# Fitting a nanobody to a PadR-family regulator

The starting design was a 116-residue nanobody, modelled against a patch of helices and strands on a PadR-family transcriptional regulator from Nocardia.

Target sequence: MRITPTVASVLREFLEDPSRSRYGFELMKCCEIPSGSLYPILARLERAAWIIGQSESIDPVKEGRPPRKHYRLTETGTVAARAALANFSAHLDKLSARLRLPVTD

Starting nanobody: EVQLQASGGGLVQAGGSLRLSCAASRSISSFKLMGWYRQAPGKQRELVASISGFGITVYPDSVKGRFAISRDNAENTVYLQMNSLKPEDTAVYYCNTIASGLKRFWGQGTQVTVSS

Modelled complex:
Amino acid sequence: MRITPTVASVLREFLEDPSRSRYGFELMKCCEIPSGSLYPILARLERAAWIIGQSESIDPVKEGRPPRKHYRLTETGTVAARAALANFSAHLDKLSARLRLPVTD
Amino acid sequence: EVQLQASGGGLVQAGGSLRLSCAASRSISSFKLMGWYRQAPGKQRELVASISGFGITVYPDSVKGRFAISRDNAENTVYLQMNSLKPEDTAVYYCNTIASGLKRFWGQGTQVTVSS
């Protein structure tokens, strides 16, 4: 899985509480990303079974809305996400070191 | 309802290999996630390998490069090939699946003992 800053933000949010389910709207708000960026990420995570998605059990007529889908980490996803973020953080450290240019004459 | 039968455990010397099998009571082609876990006495159960319905695998660092998970849809079986075994790999090994209905099923454990 390729880790971009946006993907890293989503993974970090899941890892804040791996047992907690999240709705897409929560993730958009917490990570400050639009639906067009979020849902491709969620689809890739579901394909890898890092997360599992499940629709709400509601009556749409009574609630006046369609059921929402919520997502949670699997144990596989917790292991994989931690490794991916560690690798991403190491990459950022290397990049940051390269950007610290000394002032020379 | 899914029943999982794990087998292939045993006693092996360090550096040796074992192949574990997890036979499912129904087709595994629709399973979302299949995995192997292990639990040593006095320790928490930990993931050692998993494979998604699309064949994407995950391994923790402790076994990466030594263990390989695979699946055979025709045999309804998931395998764990364990190579370069260490005494630290001694544990009861369990297979697990998340089926299409998101329900989790566990197999019975199979003992793996690695002597030094």

The binder's CDR2 loop lay along the helices. Its Ser52, Phe54 and Ile56 gathered around target Arg47 and Ala48, its Ser50 hydrogen-bonded to target Thr76, and its Val58 rested on target Thr76, Val79 and Ala80. From CDR1, Leu33 covered target Ala49, Thr74 and Thr76. In CDR3, Leu102 lay on the target's strand residues Ile52 and Gln54, while Arg104 formed a salt bridge with target Glu75. The nanobody's framework added contacts through Tyr37 and Leu47.

All structures were computed, and each mutation's effect was judged from the modelled interface rather than measured.

## Trial 1: L102F

L102F, in CDR3, was predicted to strengthen binding and became the running best. The phenylalanine kept leucine's contacts with target Ile52 and Gln54 and also reached His70 and Arg72, suggesting that a broad ring covered the strands more fully. Binder Lys32 gained a hydrogen bond to the backbone of target Gly53.

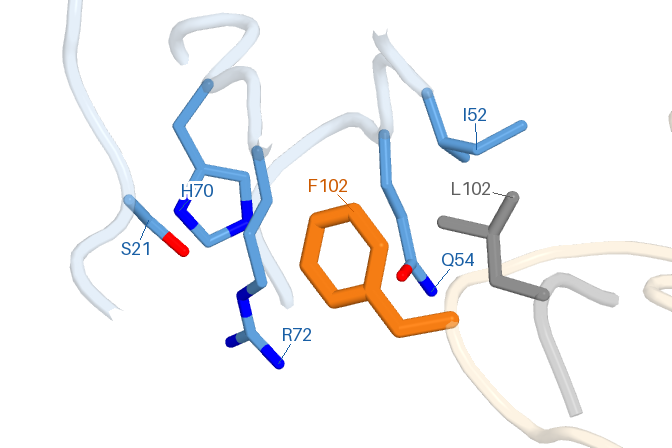
L102F near target Ile52, Gln54, His70 and Arg72, with the old binder laid onto the new pose, the old side chain gray, the new one orange and target residues blue. In every panel, a dashed line is a polar contact in that particular model; the discussion ignores those that don't recur across predictions.

## Trial 2: S52Q and F54S

With S52Q and F54S in CDR2, predicted affinity fell sharply. Binder Ser52 had hydrogen-bonded to the backbone of target Arg47, and binder Phe54 had leaned on the same arginine. The variant could not be placed reliably. Glutamine may have been too long for serine's niche, but its effect could not be separated from the loss of the ring.

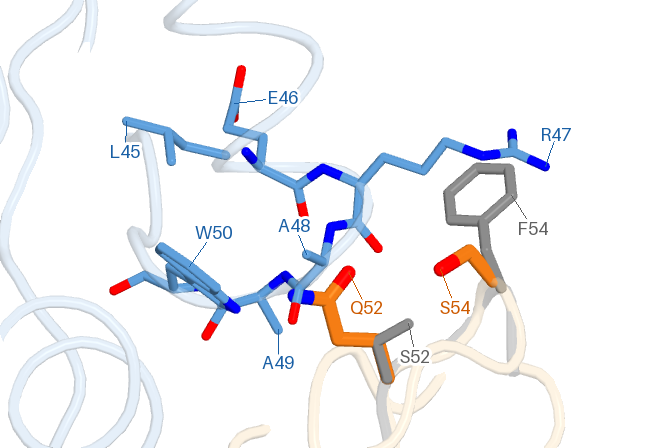
S52Q and F54S laid onto the earlier pose, beside target Arg47, Ala48 and Ala49.

## Trial 3: I56V

I56V was predicted to weaken binding greatly. The binder's isoleucine had rested against target Arg47 and Ala48, and with valine no dependable complex emerged. Valine is only one carbon smaller, so this CDR2 contact apparently depended on isoleucine's reach.

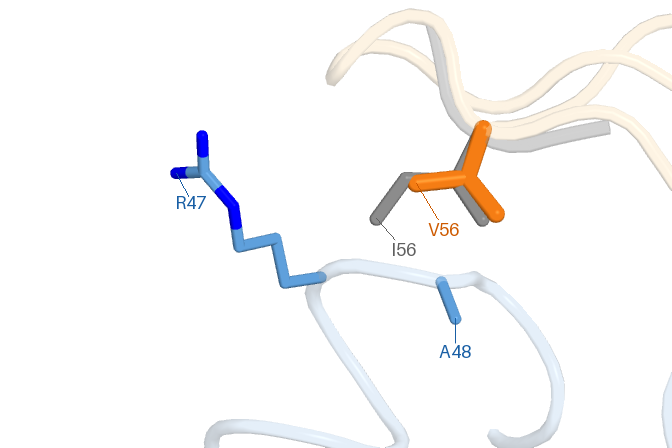
I56V superimposed on the earlier pose, with target Arg47 and Ala48.

## Trial 4: G101Q

The CDR3 mutation G101Q was predicted to diminish binding. Glycine had only grazed target Ile52 and Gln54. Glutamine settled against Gln54, but binder Lys32 lost its bond to target Gly53. Adding a side chain may have disturbed a loop shape that glycine's flexibility allowed.

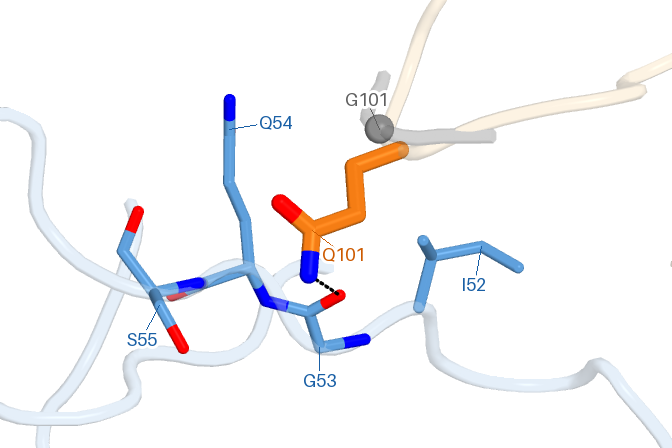
G101Q beside target Ile52, Gly53, Gln54 and Ser55.

## Trial 5: F102Q

The F102Q variant was predicted to bind more weakly. Glutamine stayed on target Ile52 and Gln54 and hydrogen-bonded to Arg72 and the Gly53 backbone, but gave up the ring's packing against His70 and Arg72. Binder Lys32 and Ile98 also lost contacts. The new bonds apparently did not repay these losses, perhaps because polar groups must shed water to form them.

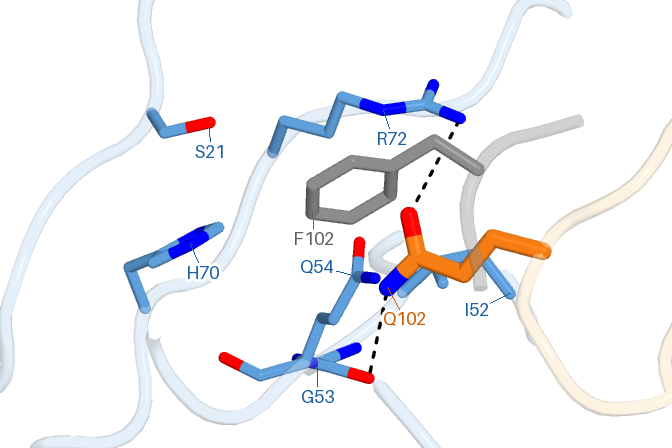
F102Q among target Ile52, Gly53, Gln54, His70 and Arg72.

## Trial 6: V58F and S100E

Together, V58F and S100E were predicted to boost binding, and both were carried forward. In CDR2, Phe58 spanned target Thr76, Val79 and Ala80, whereas valine in the running best had missed Val79. In CDR3, Glu100 merely brushed target Gln54, where serine had made no lasting contact. Binder Leu33 and Leu47 lost some packing. A larger hydrophobic group on the helix was a plausible source of the gain, though neither mutation was tried alone.

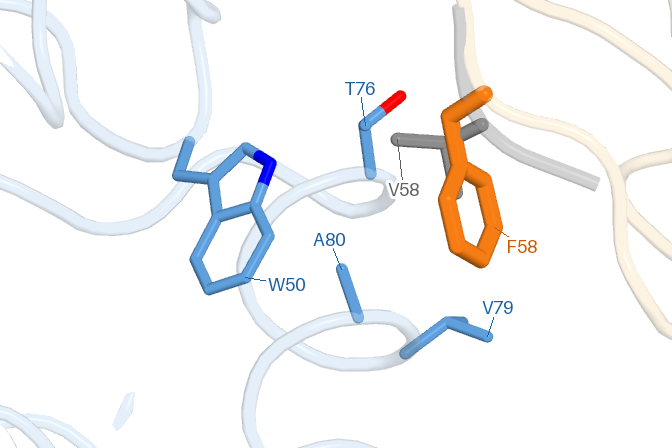
V58F with target Trp50, Thr76, Val79 and Ala80.

## Trial 7: F54Y and I56W

Predicted affinity fell with F54Y and I56W. Binder Tyr54 still touched target Arg47, and binder Trp56 still met target Arg47 and Ala48. The larger CDR2 side chains found no new partners, and the contacts did not explain the decline.

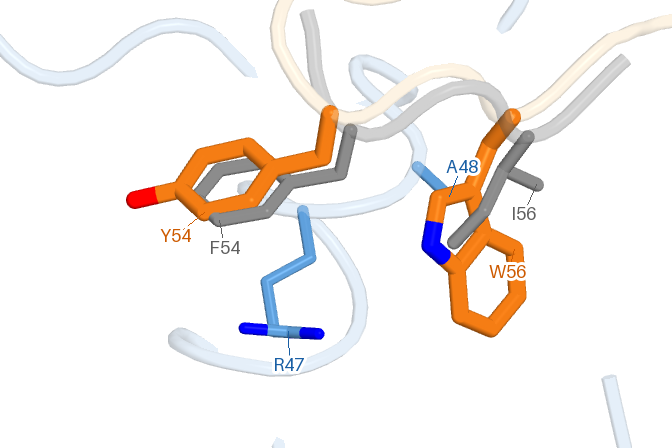
I56W and F54Y next to target Arg47 and Ala48.

## Trial 8: L33I, S50A, F58Y and F102I

Combining L33I, S50A, F58Y and F102I was predicted to be highly damaging. The mutations touched all three binding loops and left no trustworthy pose. Alanine lacks the hydroxyl that binder Ser50 had offered target Thr76, and isoleucine branches differently from the binder's Leu33, which had fitted against target Ala49 and Thr74. Either could have mattered, but no single cause was isolated.

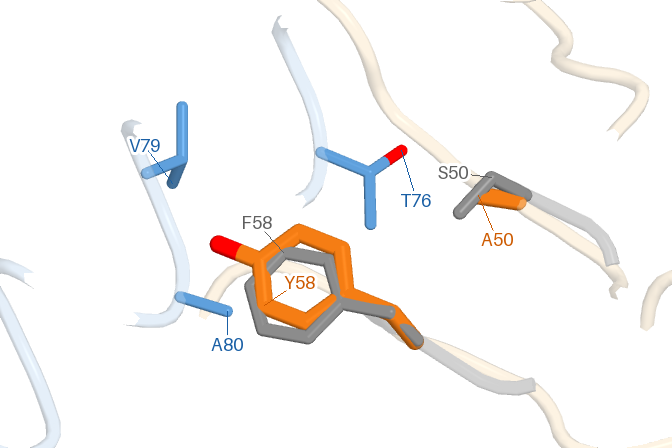
F58Y and S50A laid onto the earlier pose, near target Thr76, Val79 and Ala80.

## Trial 9: F58Y and F102T

F58Y with F102T left predicted affinity about level, so the running best stood. Binder Tyr58 kept phenylalanine's helix contacts, and binder Leu47 regained target Val79. Binder Thr102 touched only target Ile52, and hydrogen bonds from binder Lys32 and Gly101 disappeared. Gains on the helix may have offset losses on the strands, or the ring at 102 may have been dispensable here.

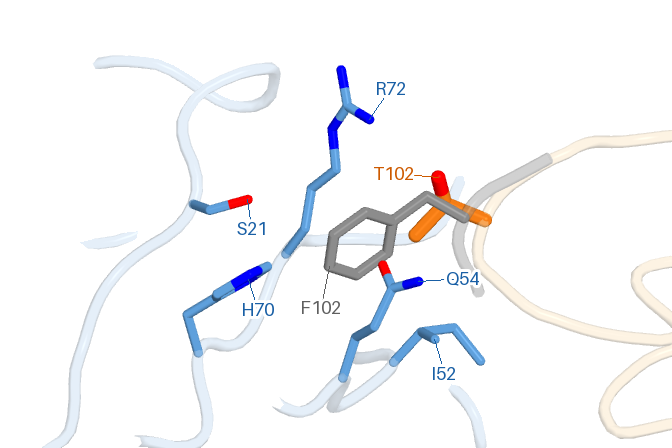
F102T with target Ile52, Gln54, His70 and Arg72.

## Trial 10: L33D, S50F, F54N and I56V

The variant carrying L33D, S50F, F54N and I56V was predicted to bind far more weakly. Its position on the target was uncertain. I56V had already been very costly alone, and this set also put a charge where binder Leu33 had packed and removed binder Ser50's hydrogen bond to target Thr76.

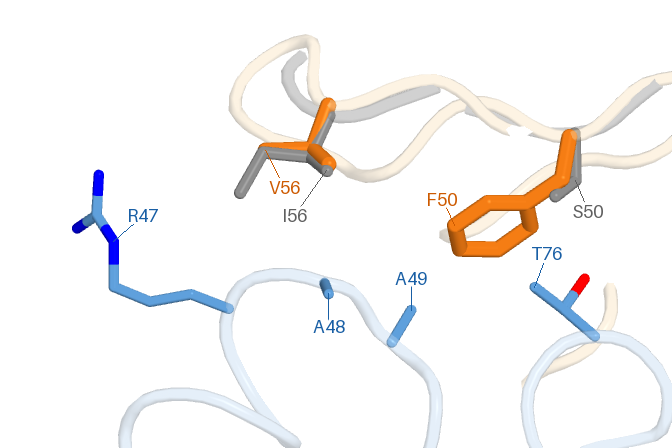
S50F and I56V overlaid on the earlier pose, with target Arg47, Ala48, Ala49 and Thr76.

## Trial 11: F54P

F54P was predicted to be tolerated, with no clear change, and was not adopted. Proline still rested on target Arg47, although binder Lys32 lost its bond to target Gly53 and binder Ile98 left target Ile52. A compact nonpolar ring seemed to serve this CDR2 position about as well as an aromatic one.

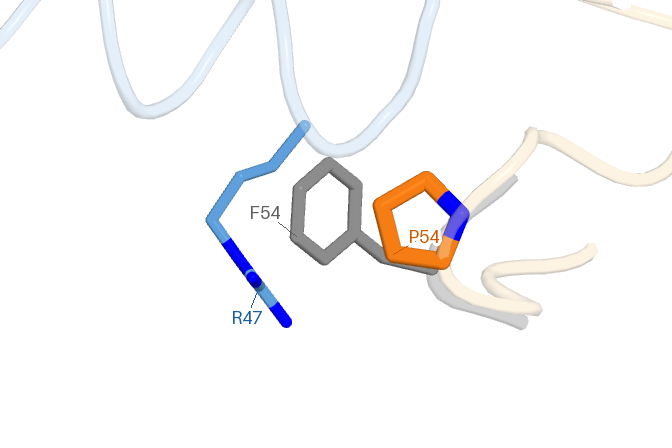
F54P beside target Arg47.

## Trial 12: S50L, I56D, F58Y and I98A

Predicted affinity dropped steeply with S50L, I56D, F58Y and I98A. No reliable arrangement was found. The binder lost the hydroxyl facing target Thr76, gained a charge at its hydrophobic contact with target Arg47 and Ala48, and had a shorter side chain where its Ile98 had met target Ile52. Any attraction between aspartate and arginine was apparently not enough to compensate.

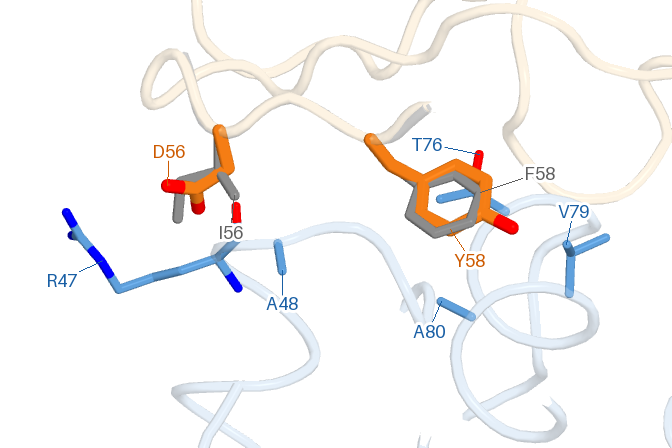
F58Y and I56D laid onto the earlier pose, with target Arg47, Ala48, Thr76, Val79 and Ala80.

## Trial 13: F54P, A99L, F102W and R104K

The set F54P, A99L, F102W and R104K was predicted to be advantageous and became the running best. Binder Trp102 covered target Ile52, Gln54 and Arg72 and met Tyr71 in place of His70. Binder Pro54 stayed on target Arg47, while binder Leu99, like the alanine before it, had no stable partner.

The gain came even though binder Lys104 only skimmed target Glu75, ending the salt bridge, and binder Lys32 lost its bond to target Gly53. Tryptophan's wider face was a possible explanation, but the mutations arrived together.

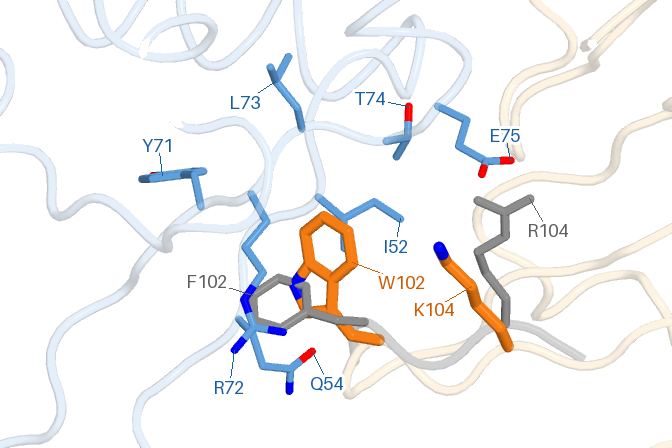
F102W and R104K near target Ile52, Gln54, Tyr71, Arg72 and Glu75.

## Trial 14: F58V and W102F

Restoring earlier residues through F58V and W102F was predicted to weaken binding severely. Binder Val58 fell short of target Val79, while binder Phe102 kept tryptophan's partners and added target His70. Binder Ser52 slipped off target Ala49, and binder Gly101 lost its backbone bond to target Gln54. The larger side chains may have jointly helped to seat the loops.

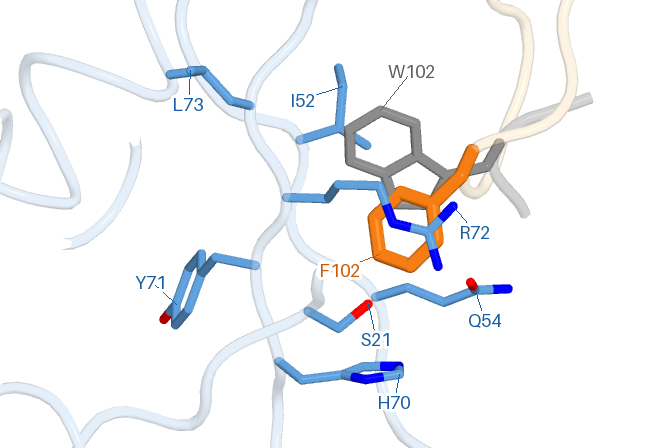
W102F among target Ile52, Gln54, His70, Tyr71 and Arg72.

## Trial 15: S52R

S52R was predicted to diminish binding greatly. The new arginine kept the hydrogen bond to target Arg47's backbone but no longer touched Ala48. Binder Pro54 and Ile56 both came away from target Arg47, and binder Lys32 from target Ile52. A long, positive side chain beside the target's own arginine probably pushed CDR2 out of place.

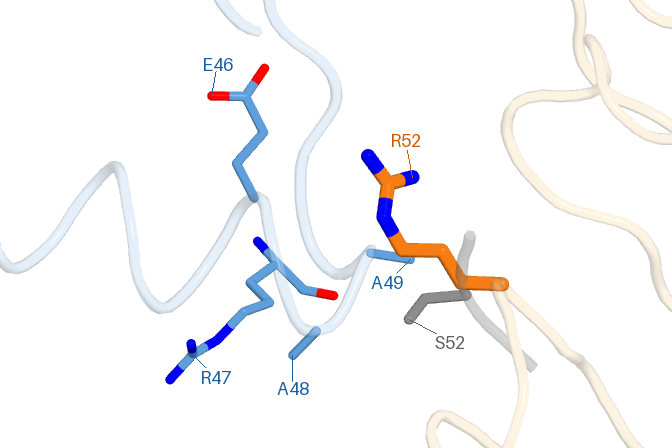
S52R with target Glu46, Arg47, Ala48 and Ala49.

## Trial 16: L33R and F58L

With L33R and F58L, predicted affinity plunged. There was no credible pose to inspect. Replacing binder Leu33 put a long, charged group at a close contact with target Ala49 and Thr74. That was chemically harsher than swapping hydrophobic residues at 58, though either could have contributed.

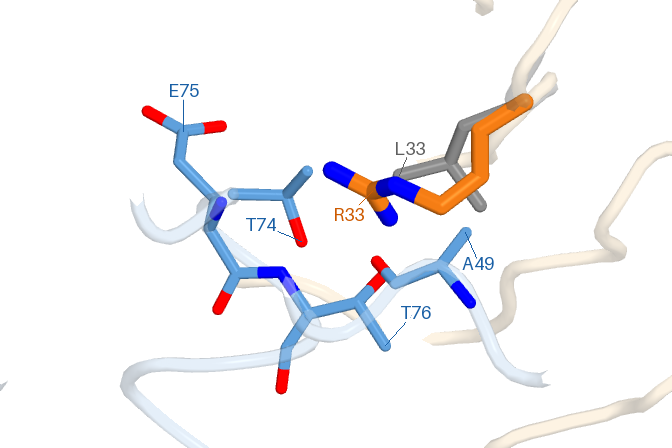
L33R superimposed on the earlier pose, near target Ala49, Thr74, Glu75 and Thr76.

## Trial 17: F58M

F58M made little difference to predicted binding, and the running best kept phenylalanine. Methionine held target Thr76 and Val79 but not Ala80, while binder Leu47 picked up target Glu75. This suggested that the helix needed hydrophobic reach more than an aromatic ring.

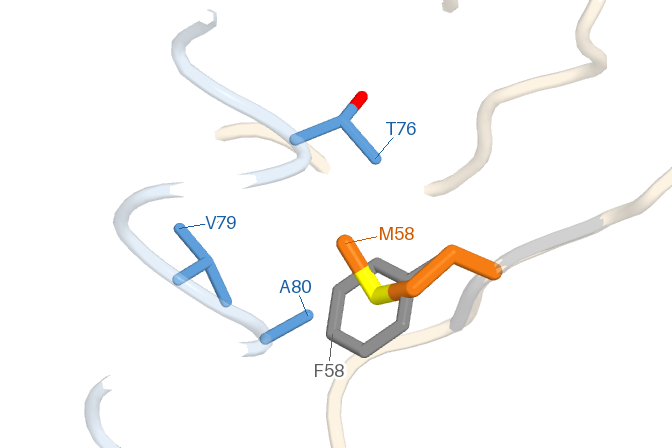
F58M against target Thr76, Val79 and Ala80.

## Trial 18: L33M and S50F

The pair L33M and S50F was predicted to be very damaging. Binder Met33 kept target Ala49 but traded Thr74 for Thr76. Binder Phe50 pressed on target Trp50 and Thr76 without serine's hydrogen bond, and binder Tyr37, Phe58 and Ile98 all lost contacts. Extra bulk near the centre may have wedged the surfaces apart.

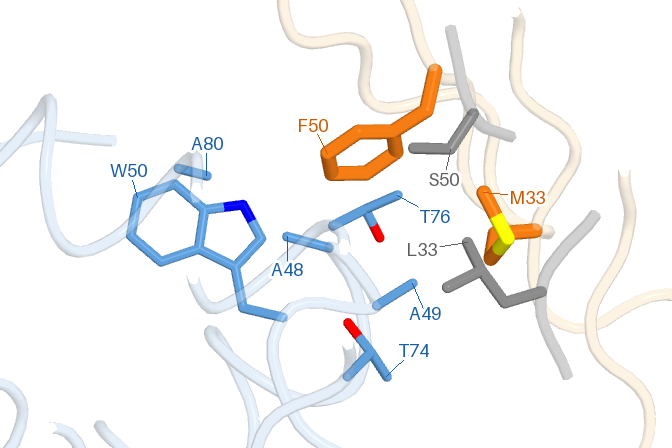
S50F and L33M among target Ala49, Trp50, Thr74 and Thr76.

## Trial 19: F58V and W102N

With F58V and W102N, the nanobody was predicted to bind much more weakly. Binder Val58 retained the same helix partners. Binder Asn102 touched target Ile52 and hydrogen-bonded to Gln54 and the Gly53 backbone, but left Tyr71 and Arg72, while binder Lys32, Ser52 and Ile56 lost packing. New polar bonds again seemed a poor exchange for surface coverage, although valine may have shared the blame.

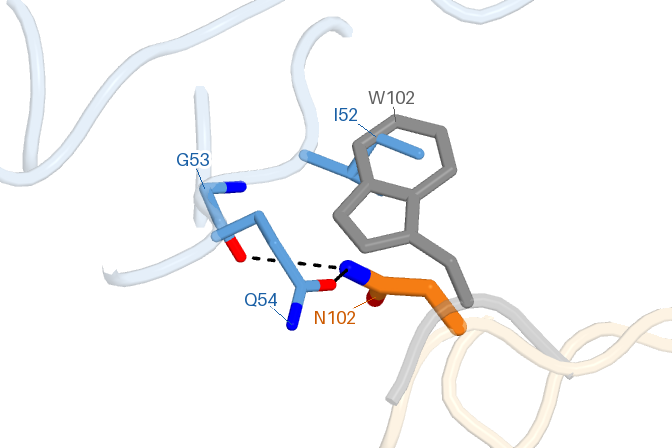
W102N beside target Ile52, Gly53 and Gln54, with the old binder laid onto the new pose.

## The final design

The overall best came from trial 13 and was predicted to bind far more tightly than the start, with a confidently modelled interface. It carried F54P, V58F, A99L, S100E, L102W and R104K.

Final nanobody: EVQLQASGGGLVQAGGSLRLSCAASRSISSFKLMGWYRQAPGKQRELVASISGPGITFYPDSVKGRFAISRDNAENTVYLQMNSLKPEDTAVYYCNTILEGWKKFWGQGTQVTVSS

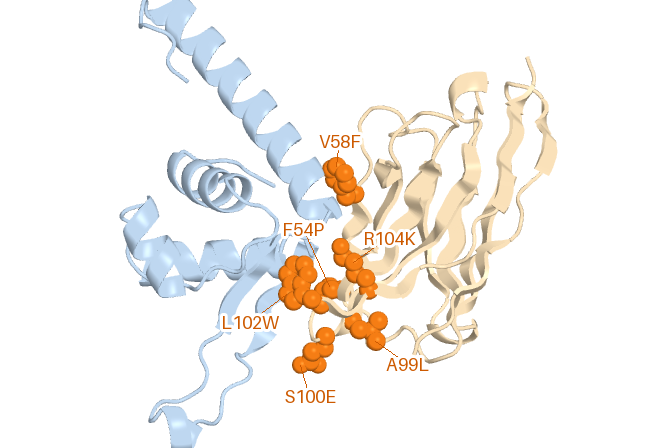
The final complex, with the target pale blue, the binder pale orange and side chains that differ from the start as orange spheres.

## What this target wants from a binder

The predictions favored large hydrophobic side chains on both the helix and the strands. At binder position 58, facing target Thr76, Val79 and Ala80, phenylalanine and methionine served about equally. At binder position 102, over target Ile52, Gln54 and Arg72, phenylalanine outdid leucine and glutamine, and the best design carried tryptophan. Threonine was tolerated there alongside binder Tyr58, so a ring was not always required.

Elsewhere, the predictions favored keeping the close fit: serine at binder positions 50 and 52 to hydrogen-bond with target Thr76 and the Arg47 backbone, isoleucine at 56 against target Arg47 and Ala48, and glycine at 101 beside target Gln54. Binder Leu33 also looked worth keeping, although it and Ser50 were only changed in combinations. Binder position 54 accepted proline, and the best design did without the salt bridge to target Glu75.

The changes to avoid, by these predictions, were long or bulky replacements for the binder's two serines, a shorter side chain at 56, probably charges at 33 and 56, and amide side chains that traded packing for hydrogen bonds at 102.